# Nanobody design against a CREG-like beta-barrel protein

The target is a CREG-like beta-barrel domain-containing protein from Hyphomicrobiales.

Target sequence: MGEENASDKAGGPDHAQLARAVLAGARAGTLATLLPDGAPFASLVTVGFDEEGAPLLLLSKLAVHTQNVERDSRASLLLVEPSAQPDRLAESRLSLVGRLVPAAHQEPARERFLASHPEAAGYARFGDFRIFRFQTAHGHLVAGFGRIATIPAERLHLPLPA

Starting nanobody, numbered sequentially along the chain: QVQLQESGGGLVQAGGSLRLSCAKSGRSFRAYIDGWFRQAPGKEREFVAAIRVGHGSTNYADSVKGRFTILRDKGMNTAYLQMNSLEPEDTAVYYCAAFLITEDMEPTMGFWGQGTQVTVSS

The predicted pose of the binder on its target:
């Protein structure tokens, strides 16, 4: 009978609450996508959220990460809680794992994105930009003092993938 | 690094016209978007107009459509906002902005001017 490793088990209520706090405070993140040969590609993205709390990204169809997810929708999105702390590795962070696909209803999603990122109004409606929605399967939280957990999407109050 | 300087603001009577200029200096970037935003006292900064470099496509806020025109010179060093049929509700600080399209094709860098006051009297 094997013992459960604390770092491998699903997080308790306060881990889920910490993860939701990172999610609620995020305005940018690091998006990981897959190149044609399967190699990972990381890029910086501005992050908004829809009414269900799912991440929204405004992406140009010319961008490498957009071409990557059009071919293979698997993605990860790293969100970091903003902090005045001098040690960046002490900051709470959440890696969302799932798929990145075009939002089903572009104009409502664009309006939602613009509500939190009004500066994007200068480019959001040019024809090469679309809103993509992150379909989260789970999140991986790393917070200070050894608080590490894998949290399913429903515990993050995020909709499950369709 | 891109630096932006607005000019052309001032006081004008309702129904009048002004032309704002936004001079850009620094290294030239070929794929960017020029924009104008404004902020009235006590209100959030709002979008006014934008023009895509290269293709020349434009977008306007509904409140200024038909009255304002965004233009740029062929060298793409200066963007203009022609404001006609001005109303007191157009009173605001007007900011020019440039959004660079980087090699990862993300317009995540916005450069902003310091703003120029436009006051429209009744």
């Amino acid at each position: 009978m094997g013992e459960e490793n604390a770092s491998d088990k699903a997080g308790g209520p306060d881990h889920a609450q910490l993860a939701r706090a990172v999610l609620a405070g995020a305005r940018a993140g690091t998006l990981a996508t897959l190149l044609p040969d399967g190699a990972p590609f990381a890029s910086l993205v501005t992050v908004g959220f829809d009414e269900e709390g799912a991440p929204l990204l405004l992406l140009s169809k010319l961008a490498v990460h957009t071409q990557n997810v059009e071919r293979d929708s698997r993605a990860s999105l790293l969100l970091v809680e903003p902090s005045a702390q001098p040690d960046r590795l002490a900051e709470s962070r959440l890696s969302l794992v799932g798929r990145l696909v075009p939002a089903a209803h572009q104009e409502p999603a664009r309006e939602r994105f613009l509500a939190s990122h009004p500066e994007a109004a200068g480019y959001a409606r040019f024809g090469d930009f679309r809103i993509f929605r992150f379909q989260t399967a789970h999140g991986h939280l790393v917070a200070g003092f050894g608080r590490i957990a894998t949290i399913p999407a429903e515990r993050l109050h995020l909709p499950l993938p369709a | 690094q891109v630096q932006l300087q607005e000019s052309g603001g001032g006081l004008v009577q309702a129904g009048g016209s002004l032309r704002l200029s936004c001079a850009k200096s620094g290294r030239s970037f070929r794929a960017y978007i020029d924009g104008w935003f404004r902020q009235a006292p006590g209100k959030e900064r709002e979008f006014v107009a934008a023009i895509r470099v290269g293709h020349g496509s434009t977008n306007y806020a509904d409140s200024v459509k038909g009255r304002f025109t965004i233009l740029r010179d062929k060298g793409m060093n200066t963007a203009y906002l022609q404001m006609n049929s001005l109303e007191p509700e157009d009173t605001a600080v007007y900011y020019c902005a440039a959004f660079l399209i980087t090699e990862d094709m993300e317009p995540t860098m916005g450069f902003w001017g310091q703003g120029t006051q436009v006051t429209v009297s009744s």

All structures and effects on binding described here are computed predictions, and none has been measured.

## Trial 1: Arg52Gly

The replacement removes a long, positively charged side chain from the binder's CDR2. The starting design has no reliable placement on the target, so Arg52 has no known partners.

Predicted binding is weaker. The variant cannot be placed either, leaving no contacts to explain the loss. The starting design remains the parent, the best design so far on which each trial builds.

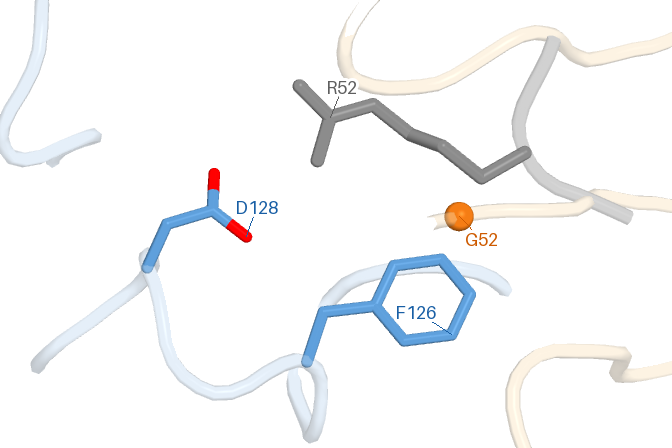
Arg52Gly near target Phe126 and Asp128, with the old side chain gray, the new one orange and target residues blue. Only one of the repeated predictions is pictured each time, with dashes for its possible hydrogen bonds; a bond that most other predictions lack is treated as absent in the text.

## Trial 2: Ser57Trp

A small polar CDR2 residue, also without defined contacts, becomes a large aromatic one.

Predicted binding is essentially unchanged. The added surface does not settle the binder into a definite position, and the parent keeps Ser57.

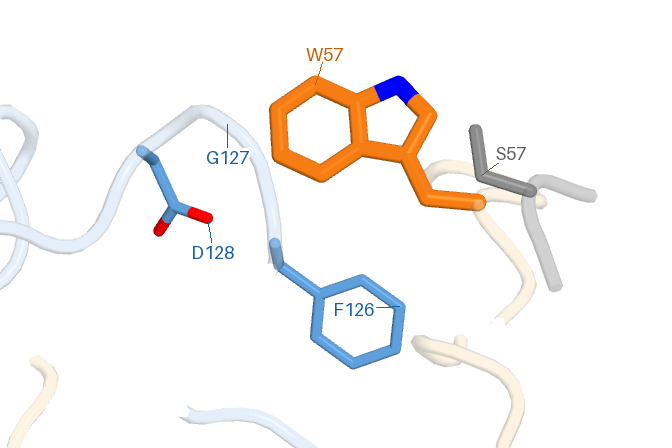
Ser57Trp with target Phe126, Gly127 and Asp128.

## Trial 3: Ser57His, Asn59Gly and Glu106Val

Two CDR2 replacements accompany an acidic-to-hydrophobic change in CDR3. None of the old residues can be assigned a target partner.

Together they reduce predicted binding and are dropped. The complex is still uncertain, and the loss cannot be traced to any one of them.

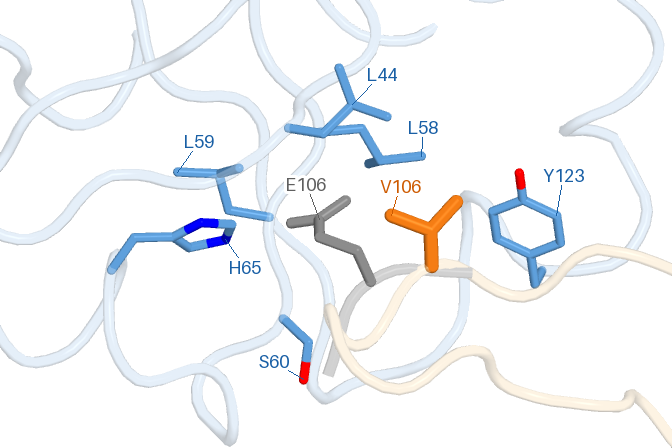
Glu106Val among target Leu44, Leu59, Ser60 and His65.

## Trial 4: Ala50Tyr, Asn59Gln and Asp104Glu

Ala50 in CDR2 gains a phenol ring, while Asn59 in CDR2 and Asp104 in CDR3 each lengthen by a methylene group. Their contacts in the parent are undefined.

The combination has weaker predicted binding and is set aside. It yields no dependable interface from which to infer a cause.

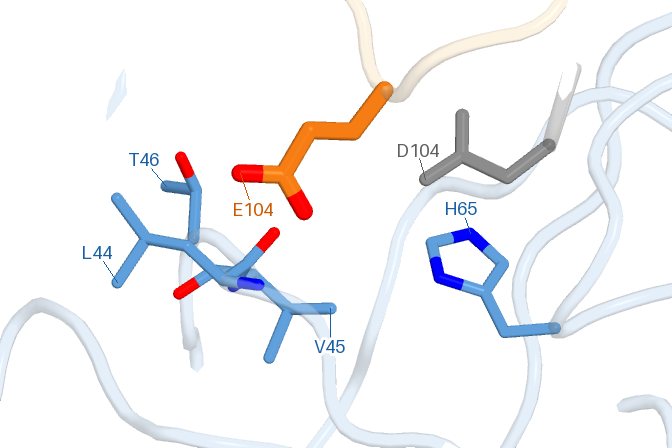
Asp104Glu near target Leu44, Val45, Thr46 and His65, with the parent overlaid on the variant's pose.

## Trial 5: Asp104Glu

Binder Asp104, with no established contacts, is now lengthened alone, keeping its negative charge.

Predicted binding improves, and this variant becomes the parent. The binder takes a defined position, with Glu104 resting against target Val64 and their backbones hydrogen-bonded. No salt bridge appears at this residue, so reach or loop shape probably accounts for the gain. The result also suggests that Ala50Tyr, Asn59Gln or both masked the benefit in trial 4.

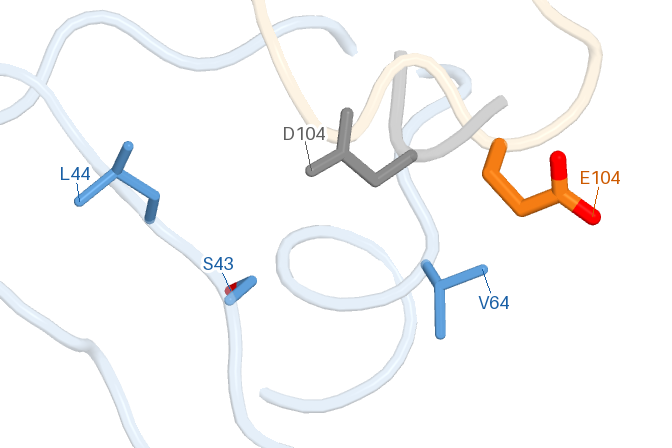
Asp104Glu beside target Ser43, Leu44 and Val64.

## Trial 6: Ala50Leu

The binder's Ala50 sits against target Gly122 and Phe126. Leucine keeps the position hydrophobic but adds bulk.

Predicted binding is much weaker, and the binder no longer has a reliable placement. A methyl group probably fills the available room, so a larger side chain would hold the surfaces apart. That also fits the tyrosine in trial 4. Ala50 stays.

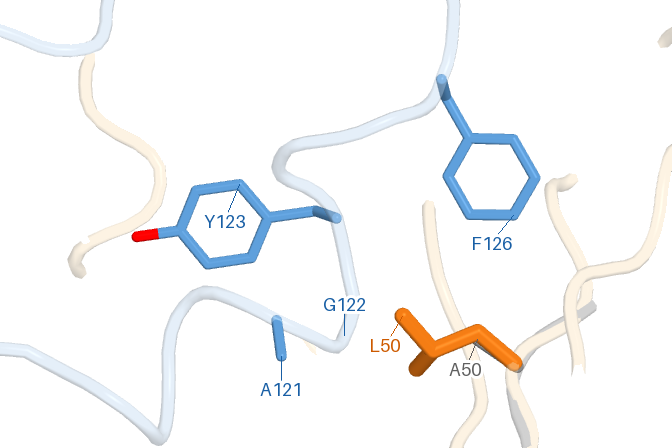
Ala50Leu overlaid on the parent's pose, with target Ala121, Gly122, Tyr123 and Phe126.

## Trial 7: Asn59Gly

This replacement removes the side chain of binder Asn59, which lies against target Phe126.

Predicted binding drops sharply, and the arrangement of the complex becomes uncertain. Glycine may both uncover the aromatic ring and loosen the CDR2 backbone. Asn59 is retained, and its removal could have contributed to the loss in trial 3.

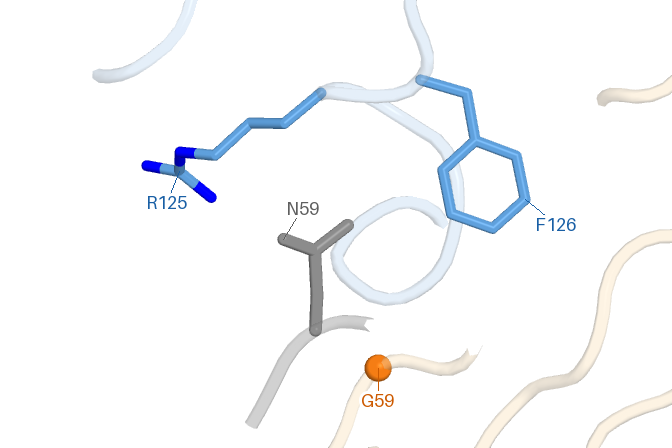
Asn59Gly next to target Arg125 and Phe126.

## Trial 8: Glu104Val

Binder Glu104, which touches target Val64 and bonds to its backbone, gives way to a short, branched hydrophobic residue.

There is no clear change in predicted binding. Val104 contacts target Phe41 instead, and one contact may compensate for the other. A negative charge seems unnecessary here, although the parent keeps Glu104.

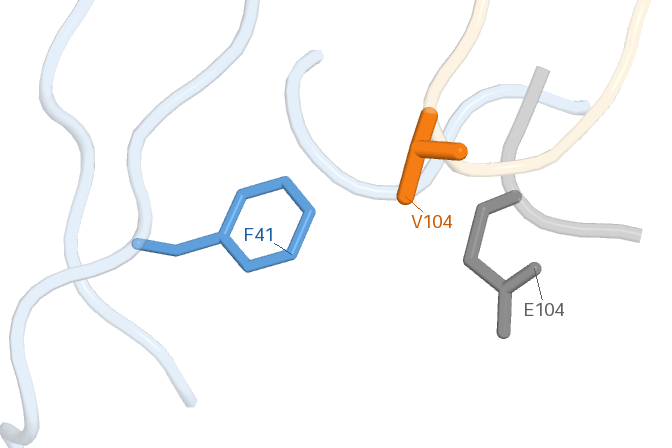
Glu104Val and target Phe41, with the parent overlaid on the variant's pose.

## Trial 9: Arg52Val

Binder Arg52 now lies along target Phe126 and forms a salt bridge with Asp128. Valine is shorter and uncharged.

Predicted binding is reduced, so Arg52 stays. Val52 still meets Phe126, which points to the missing salt bridge as the likely cost. A new hydrogen bond from binder His55 to target Asp128 and a contact between binder Glu106 and target Leu59 do not make up for it.

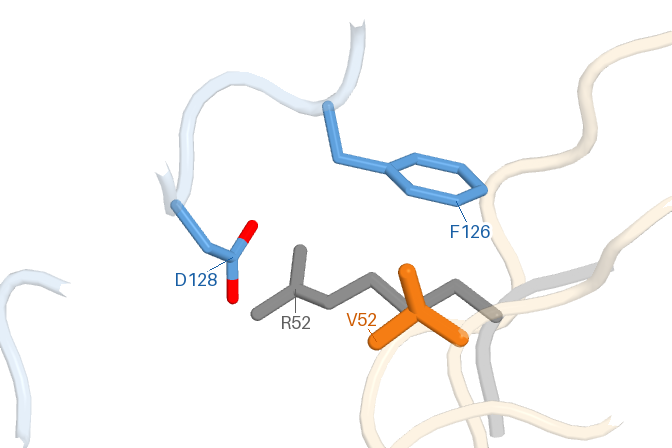
Arg52Val with target Phe126 and Asp128.

## Trial 10: Glu103Thr

Glu103 in CDR3 makes no lasting contact with the target. Its replacement is smaller, neutral and branched close to the backbone.

Predicted binding is stronger, and Thr103 joins Glu104 in the parent. It nestles against target Leu62 and forms a main-chain hydrogen bond with Val64, while binder Tyr32 loses its hydrogen bond to target Asp128. Threonine's methyl group plausibly suits this nonpolar patch better than a carboxylate, and its branching may help align the backbone.

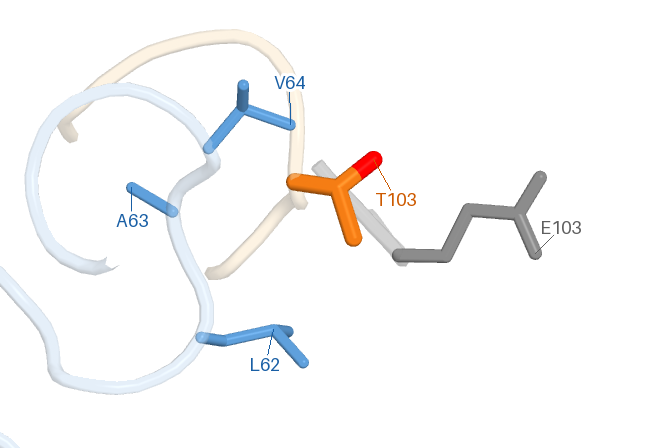
Glu103Thr beside target Leu62, Ala63 and Val64.

## Trial 11: Ile51Leu, Glu106Leu and Thr108Met

Ile51 in CDR2 only grazes target Phe126. In CDR3, Glu106 hydrogen-bonds to the backbone of target Ser60 and touches Ala63 and His65, while Thr108 has no consistent partner.

The three replacements weaken predicted binding and are not kept. Leu51 remains marginal, Met108 reaches target Tyr123, and Leu106 merely brushes Leu44. Losing the glutamate's contacts is one possible cause, but this trial does not isolate it.

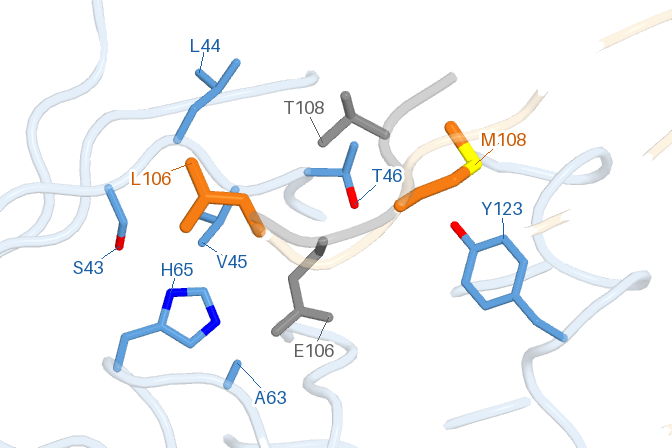
Glu106Leu and Thr108Met near target Leu44, Ala63, His65 and Tyr123.

## Trial 12: Ile33Leu, Ser57Tyr and Pro107Phe

Ile33 in CDR1 contacts target Tyr123 and Phe126, and binder Ser57 also meets Phe126. Pro107 in CDR3 has no stable contact. The replacements reshape the first side chain and make the other two aromatic.

Predicted binding is greatly reduced, with no trustworthy placement, and the parent stands. Crowding around Phe126 or a change in CDR3 shape could be responsible, but there are no contacts to decide between them.

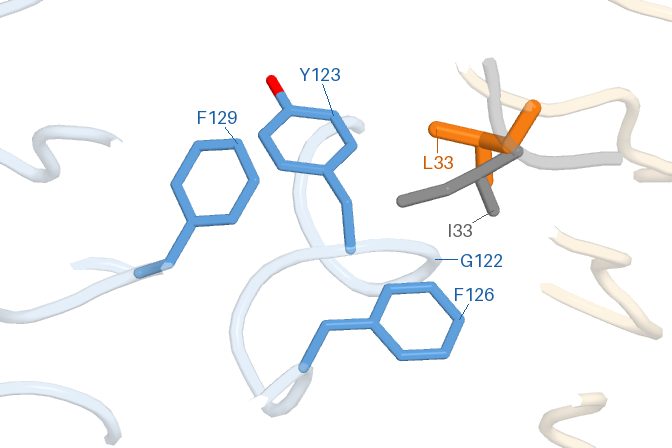
Ile33Leu with target Gly122, Tyr123, Phe126 and Phe129.

## Trial 13: Ile101Phe

Ile101 in CDR3 leans on target Phe129. Phenylalanine puts a larger, flat ring in its place.

Predicted binding is weaker, and the parent keeps isoleucine. Phe101 meets target Leu62 instead of Phe129, while binder Tyr32 picks up Phe129 and a hydrogen bond to Asp128. Binder Phe99, Thr103 and Glu106 lose their packing with target Gly122, Leu62 and His65, respectively. In this loop, the ring appears to be accommodated at its neighbors' expense.

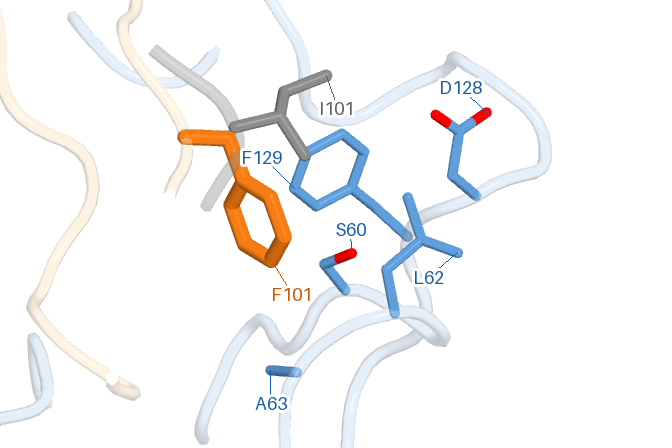
Ile101Phe among target Ser60, Leu62, Ala63, Asp128 and Phe129.

## Trial 14: Phe99Arg

Phe99 in CDR3 covers Gly122 and Tyr123 on a target helix. Arginine substitutes a flexible, charged chain for the ring.

The loss in predicted binding is large, and Phe99 stays. Arg99 retains only Tyr123, and the binder shifts. Its Phe37, Asn59 and Ile101 come away from target Gly122, Phe126 and Phe129, respectively, while its Tyr32 and Pro107 gain contacts. Glycine leaves the helix surface exposed, and a flat nonpolar ring probably covers it better than arginine can.

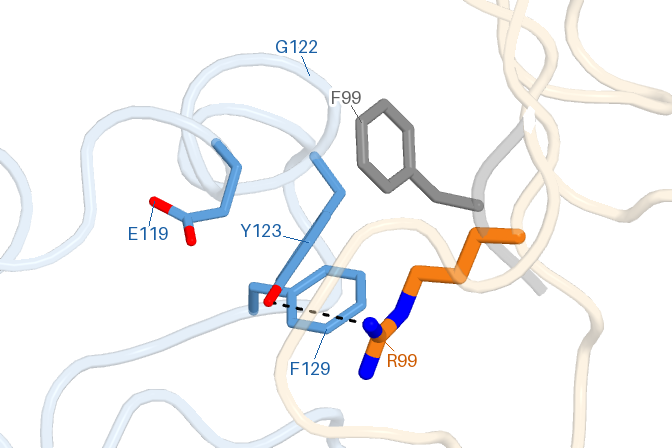
Phe99Arg facing target Glu119, Gly122, Tyr123 and Phe129.

## Trial 15: Ile101Phe, Pro107Glu and Thr108Val

Ile101Phe returns with two other CDR3 replacements. In the parent, Ile101 touches target Phe129, while neither Pro107 nor Thr108 engages the target consistently.

Predicted binding is improved, and all three are carried forward. Phe101 spans target Leu62, Asp128 and Phe129. Glu107 lies against Val45 and hydrogen-bonds to the backbone and side chain of Thr46, and Val108 contacts Tyr123 and Phe129. Binder Arg52 and Glu106 add packing with target Asp128 and Ser43, respectively, though Thr103 loses its backbone bond to Val64.

Since Phe101 alone weakens predicted binding, the gain needs at least one of its companions. A polar anchor at 107 and a nonpolar contact at 108 may hold the loop where the ring fits, but their shares are unresolved.

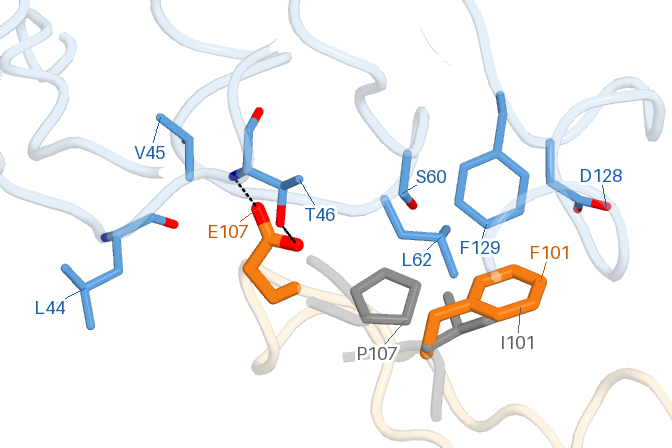
Ile101Phe and Pro107Glu with target Val45, Thr46, Leu62, Asp128 and Phe129.

## Trial 16: Phe99Ile

Binder Phe99, still against target Gly122 and Tyr123, is replaced by a branched aliphatic residue.

Predicted binding is far weaker, and the replacement is rejected. Like arginine, isoleucine keeps Tyr123 but misses Gly122, and the binder moves. Its Phe37 leaves Gly122 and its Phe101 leaves Asp128 and Phe129, while Tyr32 finds new partners. Hydrophobicity alone seems insufficient at position 99, where the ring's shape and reach probably matter.

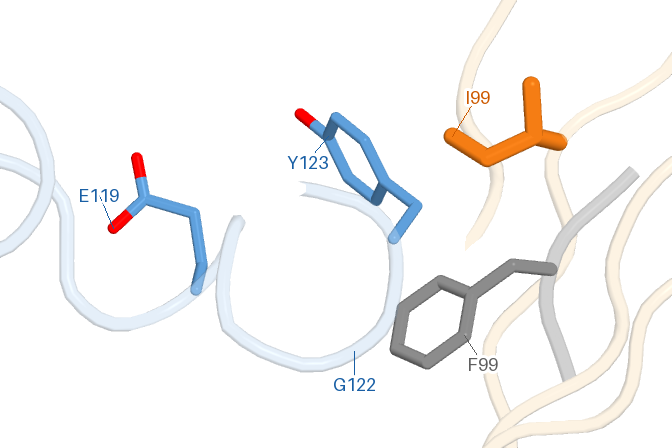
Phe99Ile facing target Glu119, Gly122 and Tyr123.

## Trial 17: Ile33Ala, Gly54Ser and Glu106Gly

Binder Ile33 rests on target Tyr123 and Phe126, and Gly54 in CDR2 has no regular partner. Binder Glu106 now touches target Phe41, Ser43 and His65, with hydrogen bonds to Val64 and His65.

Predicted binding is about the same, and the parent is retained. Ala33 and Gly106 only skim the target, Ser54 stays uninvolved, and binder Arg52 and Phe101 lose some packing. Binder Tyr32 may compensate by meeting Tyr123 and Phe126 and bonding to Asp128. The contacts do not fully explain this tolerance, which cautions against treating a well-connected residue such as Glu106 as essential.

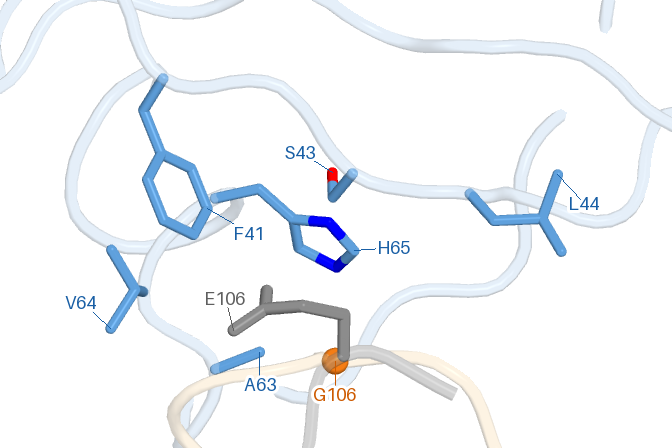
Glu106Gly near target Phe41, Ser43, Ala63, Val64 and His65.

## Trial 18: Arg52Lys, Phe99Ile and Thr102Leu

Binder Arg52 contacts target Phe126 and pairs with Asp128, Phe99 covers Gly122 and Tyr123, and Thr102 in CDR3 lightly touches Leu62.

Predicted binding falls steeply, the complex loses its defined arrangement, and none of the replacements is kept. Phe99Ile causes a large loss by itself and could account for this one, so little can be concluded about Lys52 or Leu102.

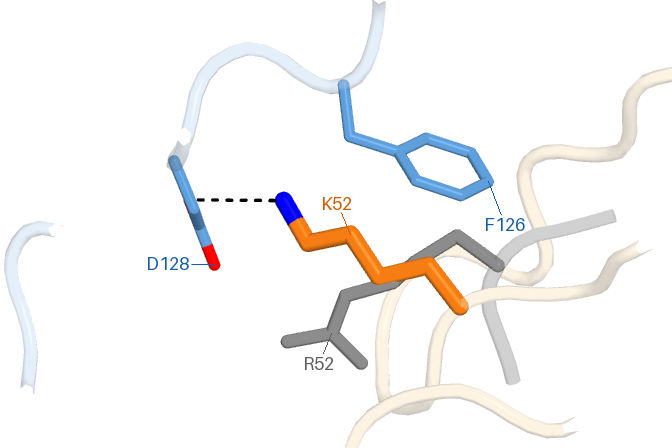
Arg52Lys with target Phe126 and Asp128.

## The design with Ile101Phe, Glu103Thr, Asp104Glu, Pro107Glu and Thr108Val

The best design overall comes from trial 15. Its predicted binding is far stronger than that of the starting nanobody, its modelled interface is well defined, and all its replacements lie in CDR3.

Final sequence: QVQLQESGGGLVQAGGSLRLSCAKSGRSFRAYIDGWFRQAPGKEREFVAAIRVGHGSTNYADSVKGRFTILRDKGMNTAYLQMNSLEPEDTAVYYCAAFLFTTEMEEVMGFWGQGTQVTVSS

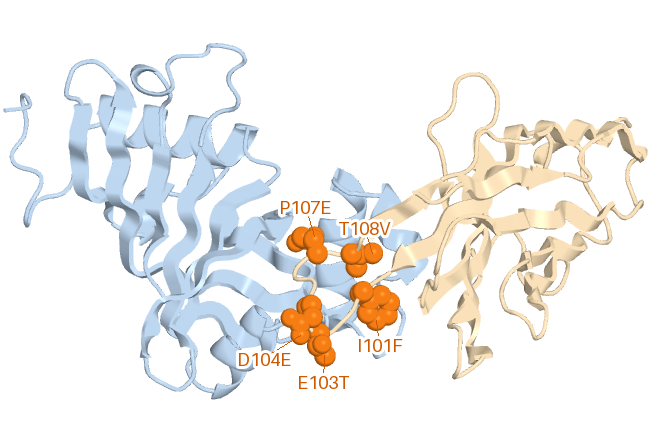
The whole final complex, with the target pale blue, the binder pale orange and side chains that differ from the start as orange spheres.

## What the predictions favor

The predictions favor a close fit around target Gly122, Tyr123 and Phe126. The binder supplies a phenyl ring at 99, a small side chain at 50 and asparagine at 59, supported by Ile33 and framework residues Phe37 and Phe47. Arg52 combines contact with Phe126 and a salt bridge to target Asp128.

In CDR3, they favor a compact, neutral threonine at 103 beside target Leu62, and glutamate over aspartate at 104, where valine does about as well as glutamate. Phe101, Glu107 and Val108 are supported as a set: a ring between target Leu62 and Phe129, a hydrogen-bond acceptor for Thr46, and a small hydrophobic group against Tyr123 and Phe129. Positions 33 and 106 look less constrained than their contacts suggest, though they are varied only in combinations.

The changes to avoid are added bulk at 50, glycine at 59, loss of the positive charge at 52, loss of the ring at 99, and phenylalanine at 101 without its accompanying loop changes.